# Side-chain edits at the interface of a TonB minibinder

The target is TonB from Odoribacteraceae, possibly a single domain of it. TonB proteins supply energy for transport across the bacterial outer membrane.

Target sequence: MSLFFLITLIFTFDQVHAIQKDKNIYSQEPYLYLNVDKLPRFKYKNMNVTDYLYSKMEWPNDLDGQFSMIVSFVVTKDGRVDNVKVEKSECDECNKEVIRVLMQMPGWKAGKVDNKNVDVKLYLPISFRLFDSSILPQ

The starting design is a helical minibinder of 73 residues: MSDKELYNKVAESVEKRDNPEVKEAFWKVLEKAGDMEEFEGVETPDELYEKIFKTEEFKELKKVYEKYLKSLQ

Predicted structure:
Amino acid sequence: MSLFFLITLIFTFDQVHAIQKDKNIYSQEPYLYLNVDKLPRFKYKNMNVTDYLYSKMEWPNDLDGQFSMIVSFVVTKDGRVDNVKVEKSECDECNKEVIRVLMQMPGWKAGKVDNKNVDVKLYLPISFRLFDSSILPQ
Amino acid sequence: MSDKELYNKVAESVEKRDNPEVKEAFWKVLEKAGDMEEFEGVETPDELYEKIFKTEEFKELKKVYEKYLKSLQ
């Protein structure tokens, strides 16, 4: 039976105490990556984050070699990616595309503190190794 | 201060933009972690911490951060 929909509303209003001064949704500072009880995890079709990025990115033309970036973003308590920022990049041409793809990632599981889902800020190193795909059989 | 507490305080310091040398040392730890296949099989946060804390990059981060803290006294 449906006691749980009232509990969901109470969960939203349990954040009112932390929001009392601001009256908006959630705006506690996110927890830092390693300062939680359970880490956020990406779970989508046996893919890791790098596999997902390669599957969805539209790379700049004639880009060849290895490039690295450091990005930060928040995995929200409802499993969305938010507030993507490129902190360091060897490929400025890649920045917009990386942001676009990260913002669209499905399948993040929220981190936890005291068995409650929380917003968690991550710093994520990303390496791209681009290969000349013209040699692949078609 | 434990290595875990130090790591978390460094991340807070980077967020506040307190010290560029600390930030650069933190980036090197993250870049090392991103390159390492030897993190294969890590399943828990504590295992990940243990591998990161053994890196030369983390040892350097610790030195840089402790020097920064002394500069504030």

The site spans strands that carry the target's I70, K88, K121 and Y123, and a loop that includes its L32, Y33, L34 and L39. All structures and binding effects here are computed from modelled interfaces, and none is measured. Each step edits the incumbent, the best design so far, and is compared with it. Edited positions always belong to the binder.

## 1. Position 30

The edit is L to V at position 30, in helix 2, where leucine rests on target I70 and Y123. Per the model, binding moves upward, and the variant becomes the incumbent. Valine keeps these partners and adds target P125, while a shift in pose brings binder E43 into a salt bridge with target R41. The shorter side chain may let the helix settle more closely.

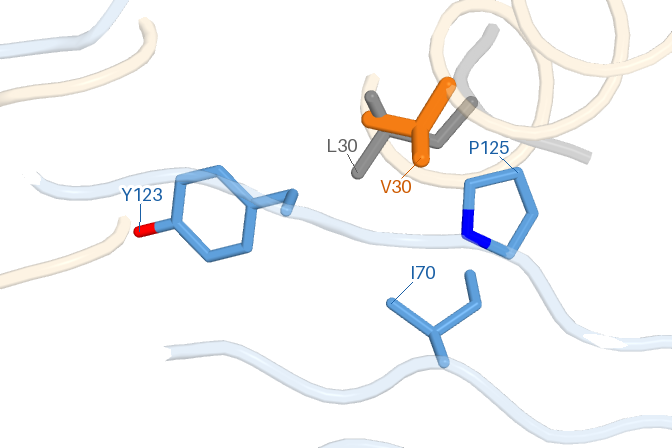
L to V at position 30 beside target I70, Y123 and P125, with the old side chain gray, the new one orange and target residues blue. Dashes in these pictures mark polar contacts in a single prediction; only those that persist from model to model count as bonds in the text.

## 2. Positions 7 and 43

The edits are Y to Q at position 7, in helix 1, and E to M at position 43, in a loop. Y7 lies against target L34, while E43 pairs with target R41 and makes a backbone hydrogen bond to target L39. The pair is predicted to reduce affinity sharply and is discarded. Q7 still meets L34, but M43 has no stable partner and the pose changes. Losing the loop's attachment is a plausible cause, though the edits cannot be separated.

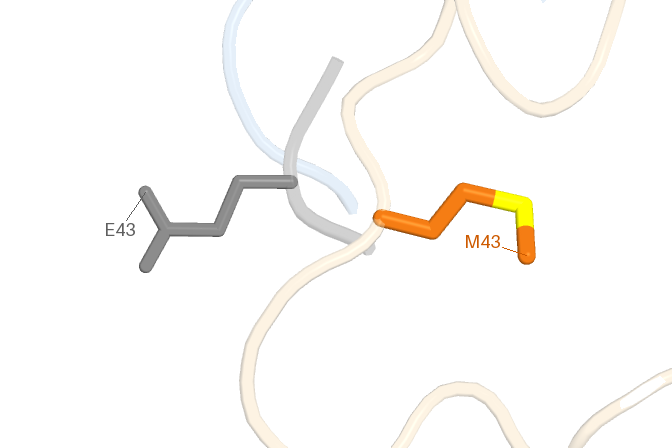
E to M at position 43, with the old binder laid onto the new pose and no target residue near enough to draw.

## 3. Position 27

The edit is W to L at position 27, where the helix 2 tryptophan covers target I70, E87 and Y123. Judged against the incumbent, the predicted hold is looser, so tryptophan stays. Leucine misses E87, and in the altered pose binder K23 pairs with that residue while binder E24 loses target K88. The smaller side chain probably covers less surface in this arrangement.

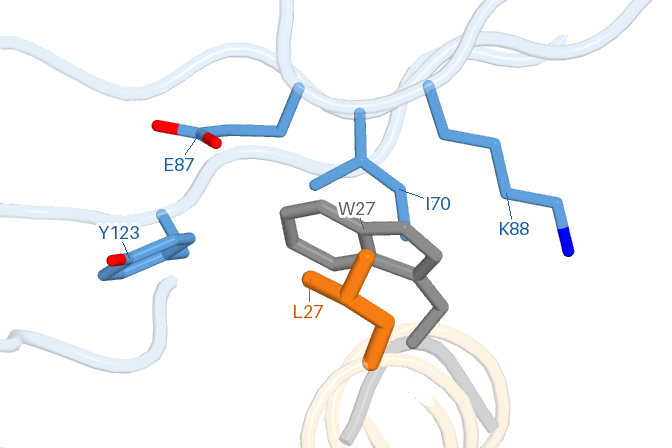
W to L at position 27, with target I70, E87, K88 and Y123.

## 4. Position 45

The edit is P to T at position 45, in helix 3, where proline nestles against target L34, V36, D37 and L39. The modelled binder holds on more loosely than the incumbent, and proline is retained. Threonine hydrogen-bonds to the backbone of V36 but gives up L34 and D37. The polar bond apparently does not repay the ring's lost packing.

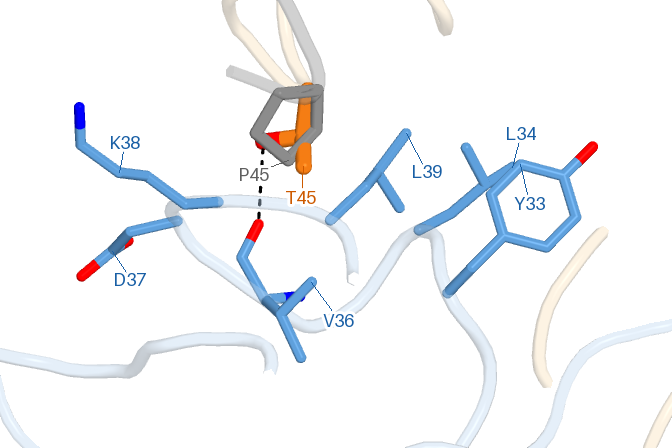
P to T at position 45, with target L34, V36, D37 and L39.

## 5. Position 30

The edit is V to I at position 30, where valine sits on target I70, Y123 and P125. Computed binding moves neither up nor down, and the incumbent stands. Isoleucine touches the same residues. Both side chains branch at the beta carbon, and the patch seems to tolerate the extra carbon without rewarding it.

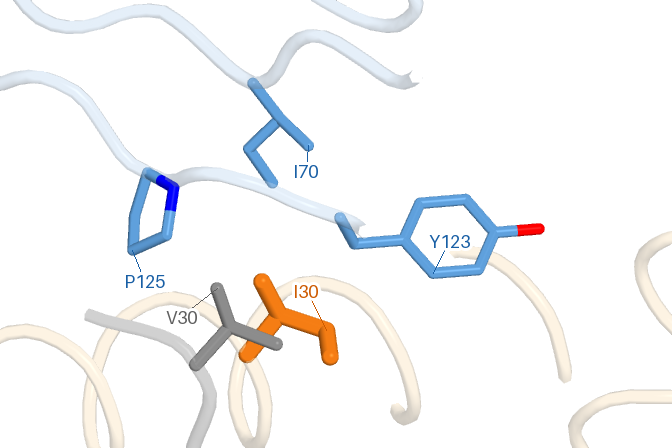
V to I at position 30, with target I70, Y123 and P125.

## 6. Positions 15 and 48

The edits are E to Q at position 15, in helix 1, and L to I at position 48, in helix 3. E15 forms a salt bridge with target K121 and a hydrogen bond with target Y123, while L48 contacts target Y33, L34 and L39. The pair is predicted to preserve affinity and is not adopted. I48 keeps the leucine's partners, whereas Q15 only grazes the target. The salt bridge may be worth little, unless isoleucine offsets its loss.

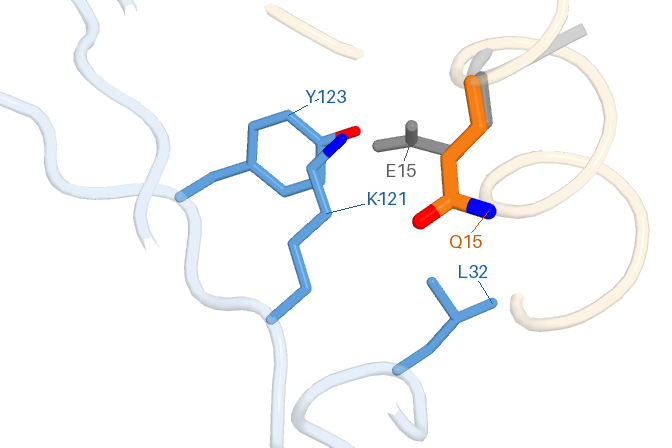
E to Q at position 15, with target L32, K121 and Y123.

## 7. Positions 42 and 49

The edits are V to F at loop position 42 and Y to L at position 49, in helix 3. V42 brushes target L39 and R41, while Y49 leans on target L34 and hydrogen-bonds to its backbone. The predicted hold is neither firmer nor looser, leaving the incumbent in place. F42 remains peripheral, and L49 keeps the packing without the hydrogen bond, which suggests that this bond is dispensable.

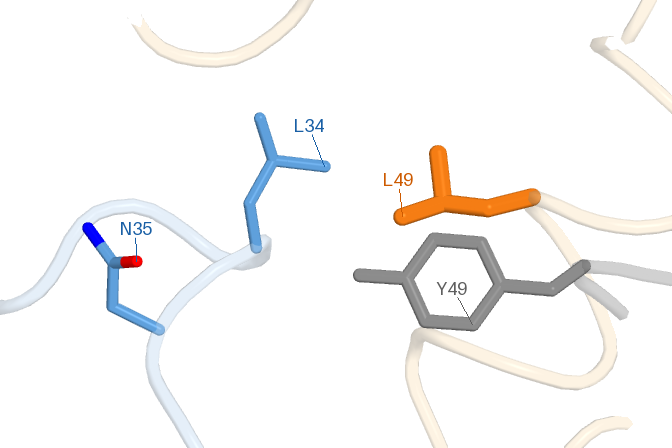
Y to L at position 49, with target L34 and N35.

## 8. Positions 8 and 27

The edits are N to K at position 8, in helix 1, and W to L at position 27. N8 touches target N35, and W27 covers target I70, E87 and Y123. In the model this binder holds on more tightly than the incumbent, and both edits are carried forward.

K8 lies against target L34, and L27 keeps all the tryptophan's partners. The pose shifts, letting binder Y7 hydrogen-bond to target Y33, binder E12 reach target L32 and binder K23 pair with target E87. Since L27 alone was unfavorable in step 3, K8 makes the difference in this background, perhaps by laying its aliphatic stem on L34. Its effect alongside tryptophan is untested.

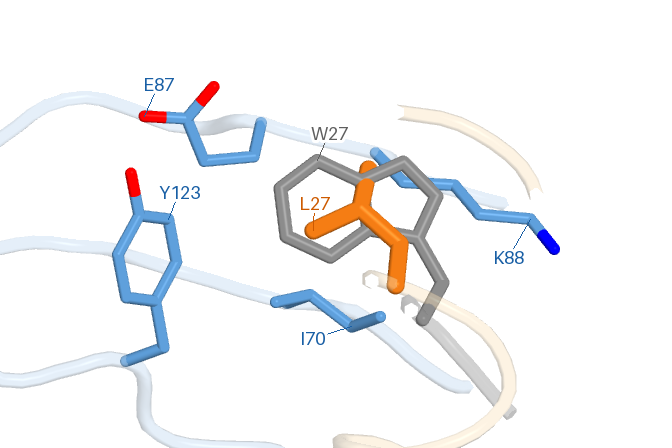
W to L at position 27, with target I70, E87, K88 and Y123.

## 9. Positions 34 and 42

The edits are G to L at position 34, in helix 2, and V to I at position 42. G34 skims target P125, and V42 skims target L39 and R41. Per the model, binding moves steeply downward, and neither edit is kept. The new leucine rests on P125 and I42 stays marginal, but binder E12 leaves target L32 and binder E31 loses its hydrogen bond to target S68. Bulk in place of glycine may crowd the interface, although neither edit is tested alone.

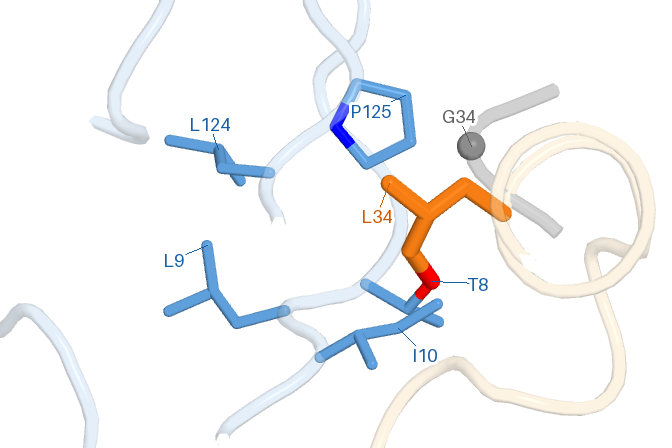
G to L at position 34, with target T8, L9, I10, L124 and P125.

## 10. Positions 12 and 39

The edits are E to Q at position 12, in helix 1, and F to Q at loop position 39. E12 rests on target L32, and F39 on target L124 and P125. The pair is predicted to reduce affinity and is set aside. Q12 scarcely reaches L32, and Q39 finds no lasting contact. Glutamine is a poor substitute for an aromatic ring on a nonpolar patch, but either edit could contribute.

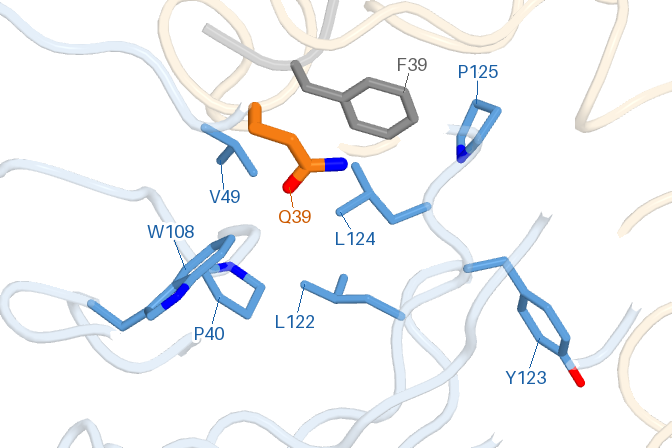
F to Q at position 39, with target L122, Y123, L124 and P125.

## 11. Position 12

The edit is E to K at position 12, reversing the charge of the residue on target L32. Judged against the incumbent, the computed hold is looser, and glutamate stays. Lysine, like glutamine before it, makes only glancing contact with L32. Weaker packing may be responsible, as the contacts reveal no charge partner.

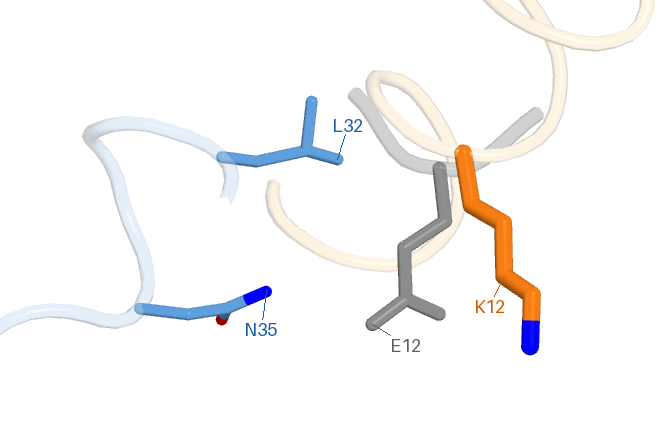
E to K at position 12, with target L32 and N35.

## 12. Positions 39 and 45

The edits are F to M at position 39 and P to W at position 45. F39 contacts target L124 and P125, and P45 contacts target L34, V36 and L39. The binder is expected to hold on far more loosely than the incumbent, which remains. M39 disengages, and W45 trades V36 for target Y33, packing on it and bonding to its backbone. Binder Y7 and L48 both lose Y33, so the large ring may displace its neighbors, though its share of the decline is unknown.

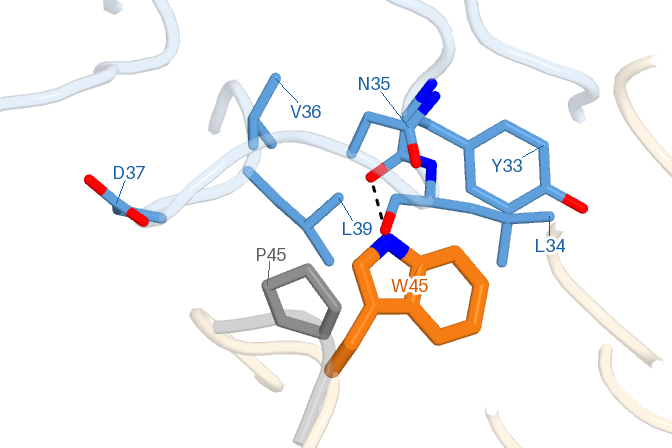
P to W at position 45, with target Y33, L34, V36 and L39.

## 13. Positions 12 and 40

The edits are E to P at position 12 and E to S at loop position 40. E12 touches target L32, and E40 touches target N48. Predicted binding falls a long way, and the pair is dropped. P12 still meets L32, but S40 loses hold of the target, and the shifted pose pulls binder L27 off target Y123. Proline cannot donate a helical backbone hydrogen bond and may distort helix 1, although serine could also be at fault.

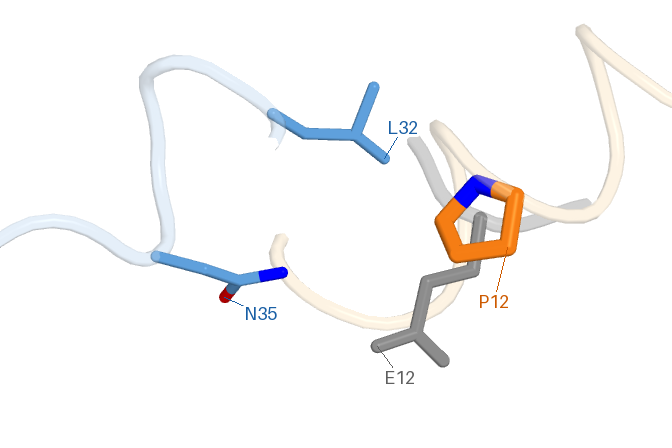
E to P at position 12, with target L32 and N35.

## 14. Position 26

The edit is F to L at position 26, where the helix 2 ring lies against target Y33 and Y123. The edit is predicted to reduce affinity, so phenylalanine is retained. Leucine makes no persistent contact. It probably lacks the reach and flat face needed to link the target's loop and strand through these tyrosines.

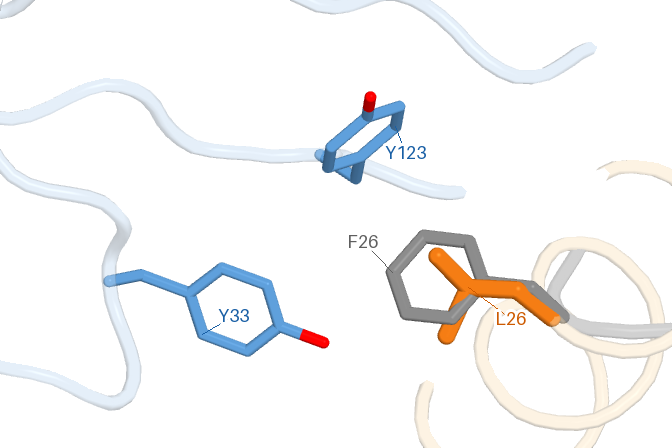
F to L at position 26, with target Y33 and Y123.

## 15. Position 30

The edit is V to F at position 30, replacing the valine on target I70, Y123 and P125. The modelled hold is much looser than the incumbent's, and valine stays. The ring keeps Y123 but abandons I70 and P125 for target Y33, while binder Y7 loses its bond to Y33 and binder K8 leaves target L34. A space that suits valine and isoleucine appears too tight for phenylalanine.

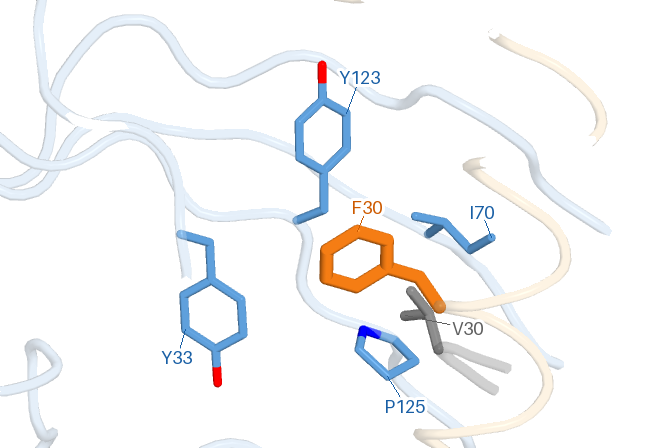
V to F at position 30, with target Y33, I70, Y123 and P125.

## 16. Position 45

The edit is P to K at position 45, where proline fits against target L34, V36 and L39. The binder is predicted to hold on more loosely, and the edit is discarded. Lysine bonds to the backbone of V36 but loses the packing, and binder E43 loses its backbone bond to target L39. As with threonine, a hydrogen bond seems a poor exchange for proline's compact, rigid fit.

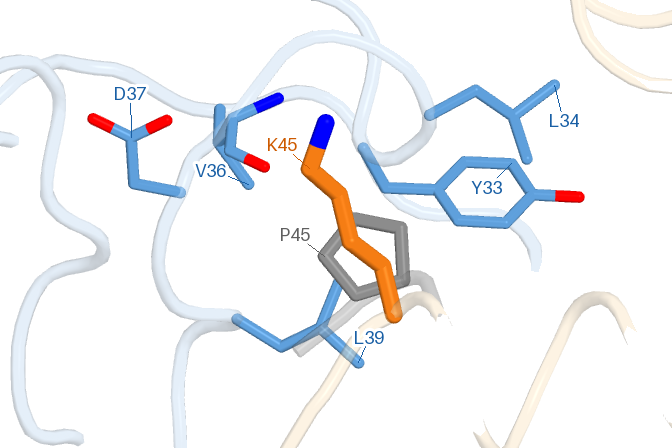
P to K at position 45, with target L34, V36 and L39.

## 17. Position 7

The edit is Y to M at position 7, where tyrosine lies on target L34 and hydrogen-bonds to target Y33. Per the model, binding moves downward, and tyrosine is kept. Methionine still touches L34, but the hydrogen bond disappears and binder K8 slips off L34. The ring may help seat this part of helix 1.

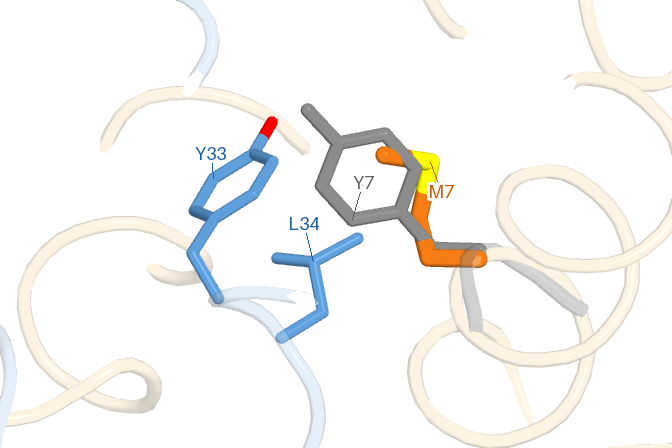
Y to M at position 7, with target Y33 and L34.

## 18. Position 40

The edit is E to M at position 40, where glutamate touches target N48. It is predicted to reduce affinity and is not carried forward. Methionine moves onto target V49 and L124, while binder E12, E31 and E43 lose their respective links to target L32, S68 and R41. The new nonpolar contact may come at the expense of fit elsewhere.

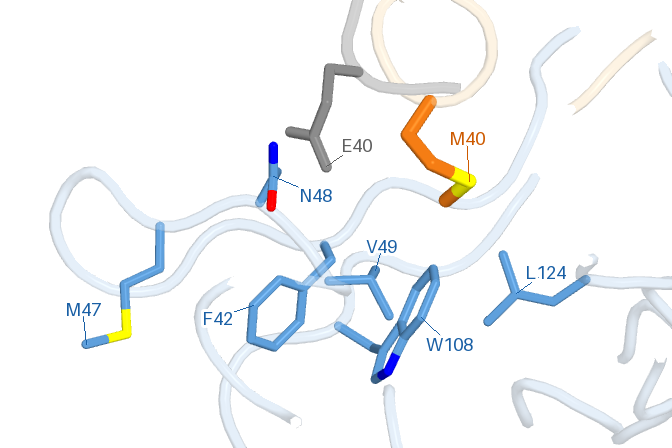
E to M at position 40, with target N48, V49 and L124.

## 19. Position 53

The edit is F to S at position 53, a helix 3 residue with no regular target contact. Judged against the incumbent, the predicted hold is firmer, and the variant takes its place. Serine also stays clear of the target, while binder Y7 loses its bond to target Y33 and binder Y49 leaves target L34. The contacts do not explain the gain.

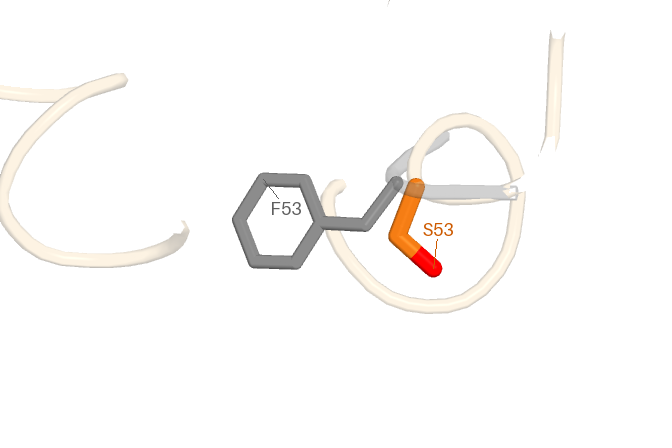
F to S at position 53, with no target residue near enough to draw.

## The best design and what the target favors

The best design comes from step 19 and carries N to K at position 8, W to L at position 27, L to V at position 30 and F to S at position 53. It is predicted to bind far better than the start, with a confidently modelled interface.

Final sequence: MSDKELYKKVAESVEKRDNPEVKEAFLKVVEKAGDMEEFEGVETPDELYEKISKTEEFKELKKVYEKYLKSLQ

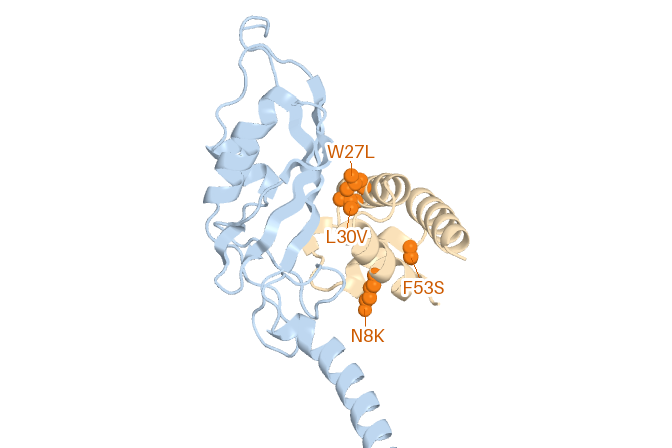
The final complex, with the target pale blue, the binder pale orange and side chains that differ from the start as orange spheres.

On the target's strands, the predictions favor a compact, beta-branched residue at binder position 30, against I70, Y123 and P125. Beside it they favor an aromatic ring at position 26, spanning target Y33 and Y123, and leucine at position 27 only when accompanied by K8. Along the target's loop from L32 to L39, they favor binder Y7, K8 and E12 in helix 1 and proline at position 45. Glutamate is preferred to methionine at position 40, and serine to phenylalanine at position 53. Binder G34, F39 and E43 look worth keeping, although they are only edited in pairs.

The predictions weigh against bulk at position 30, trading proline's packing for a hydrogen bond, and probably proline within helix 1. The polar bonds of binder E15 and Y49 appear more negotiable. Overall, the modelled target favors side chains sized to its nonpolar patches, and a new contact is of little use when it dislodges existing ones.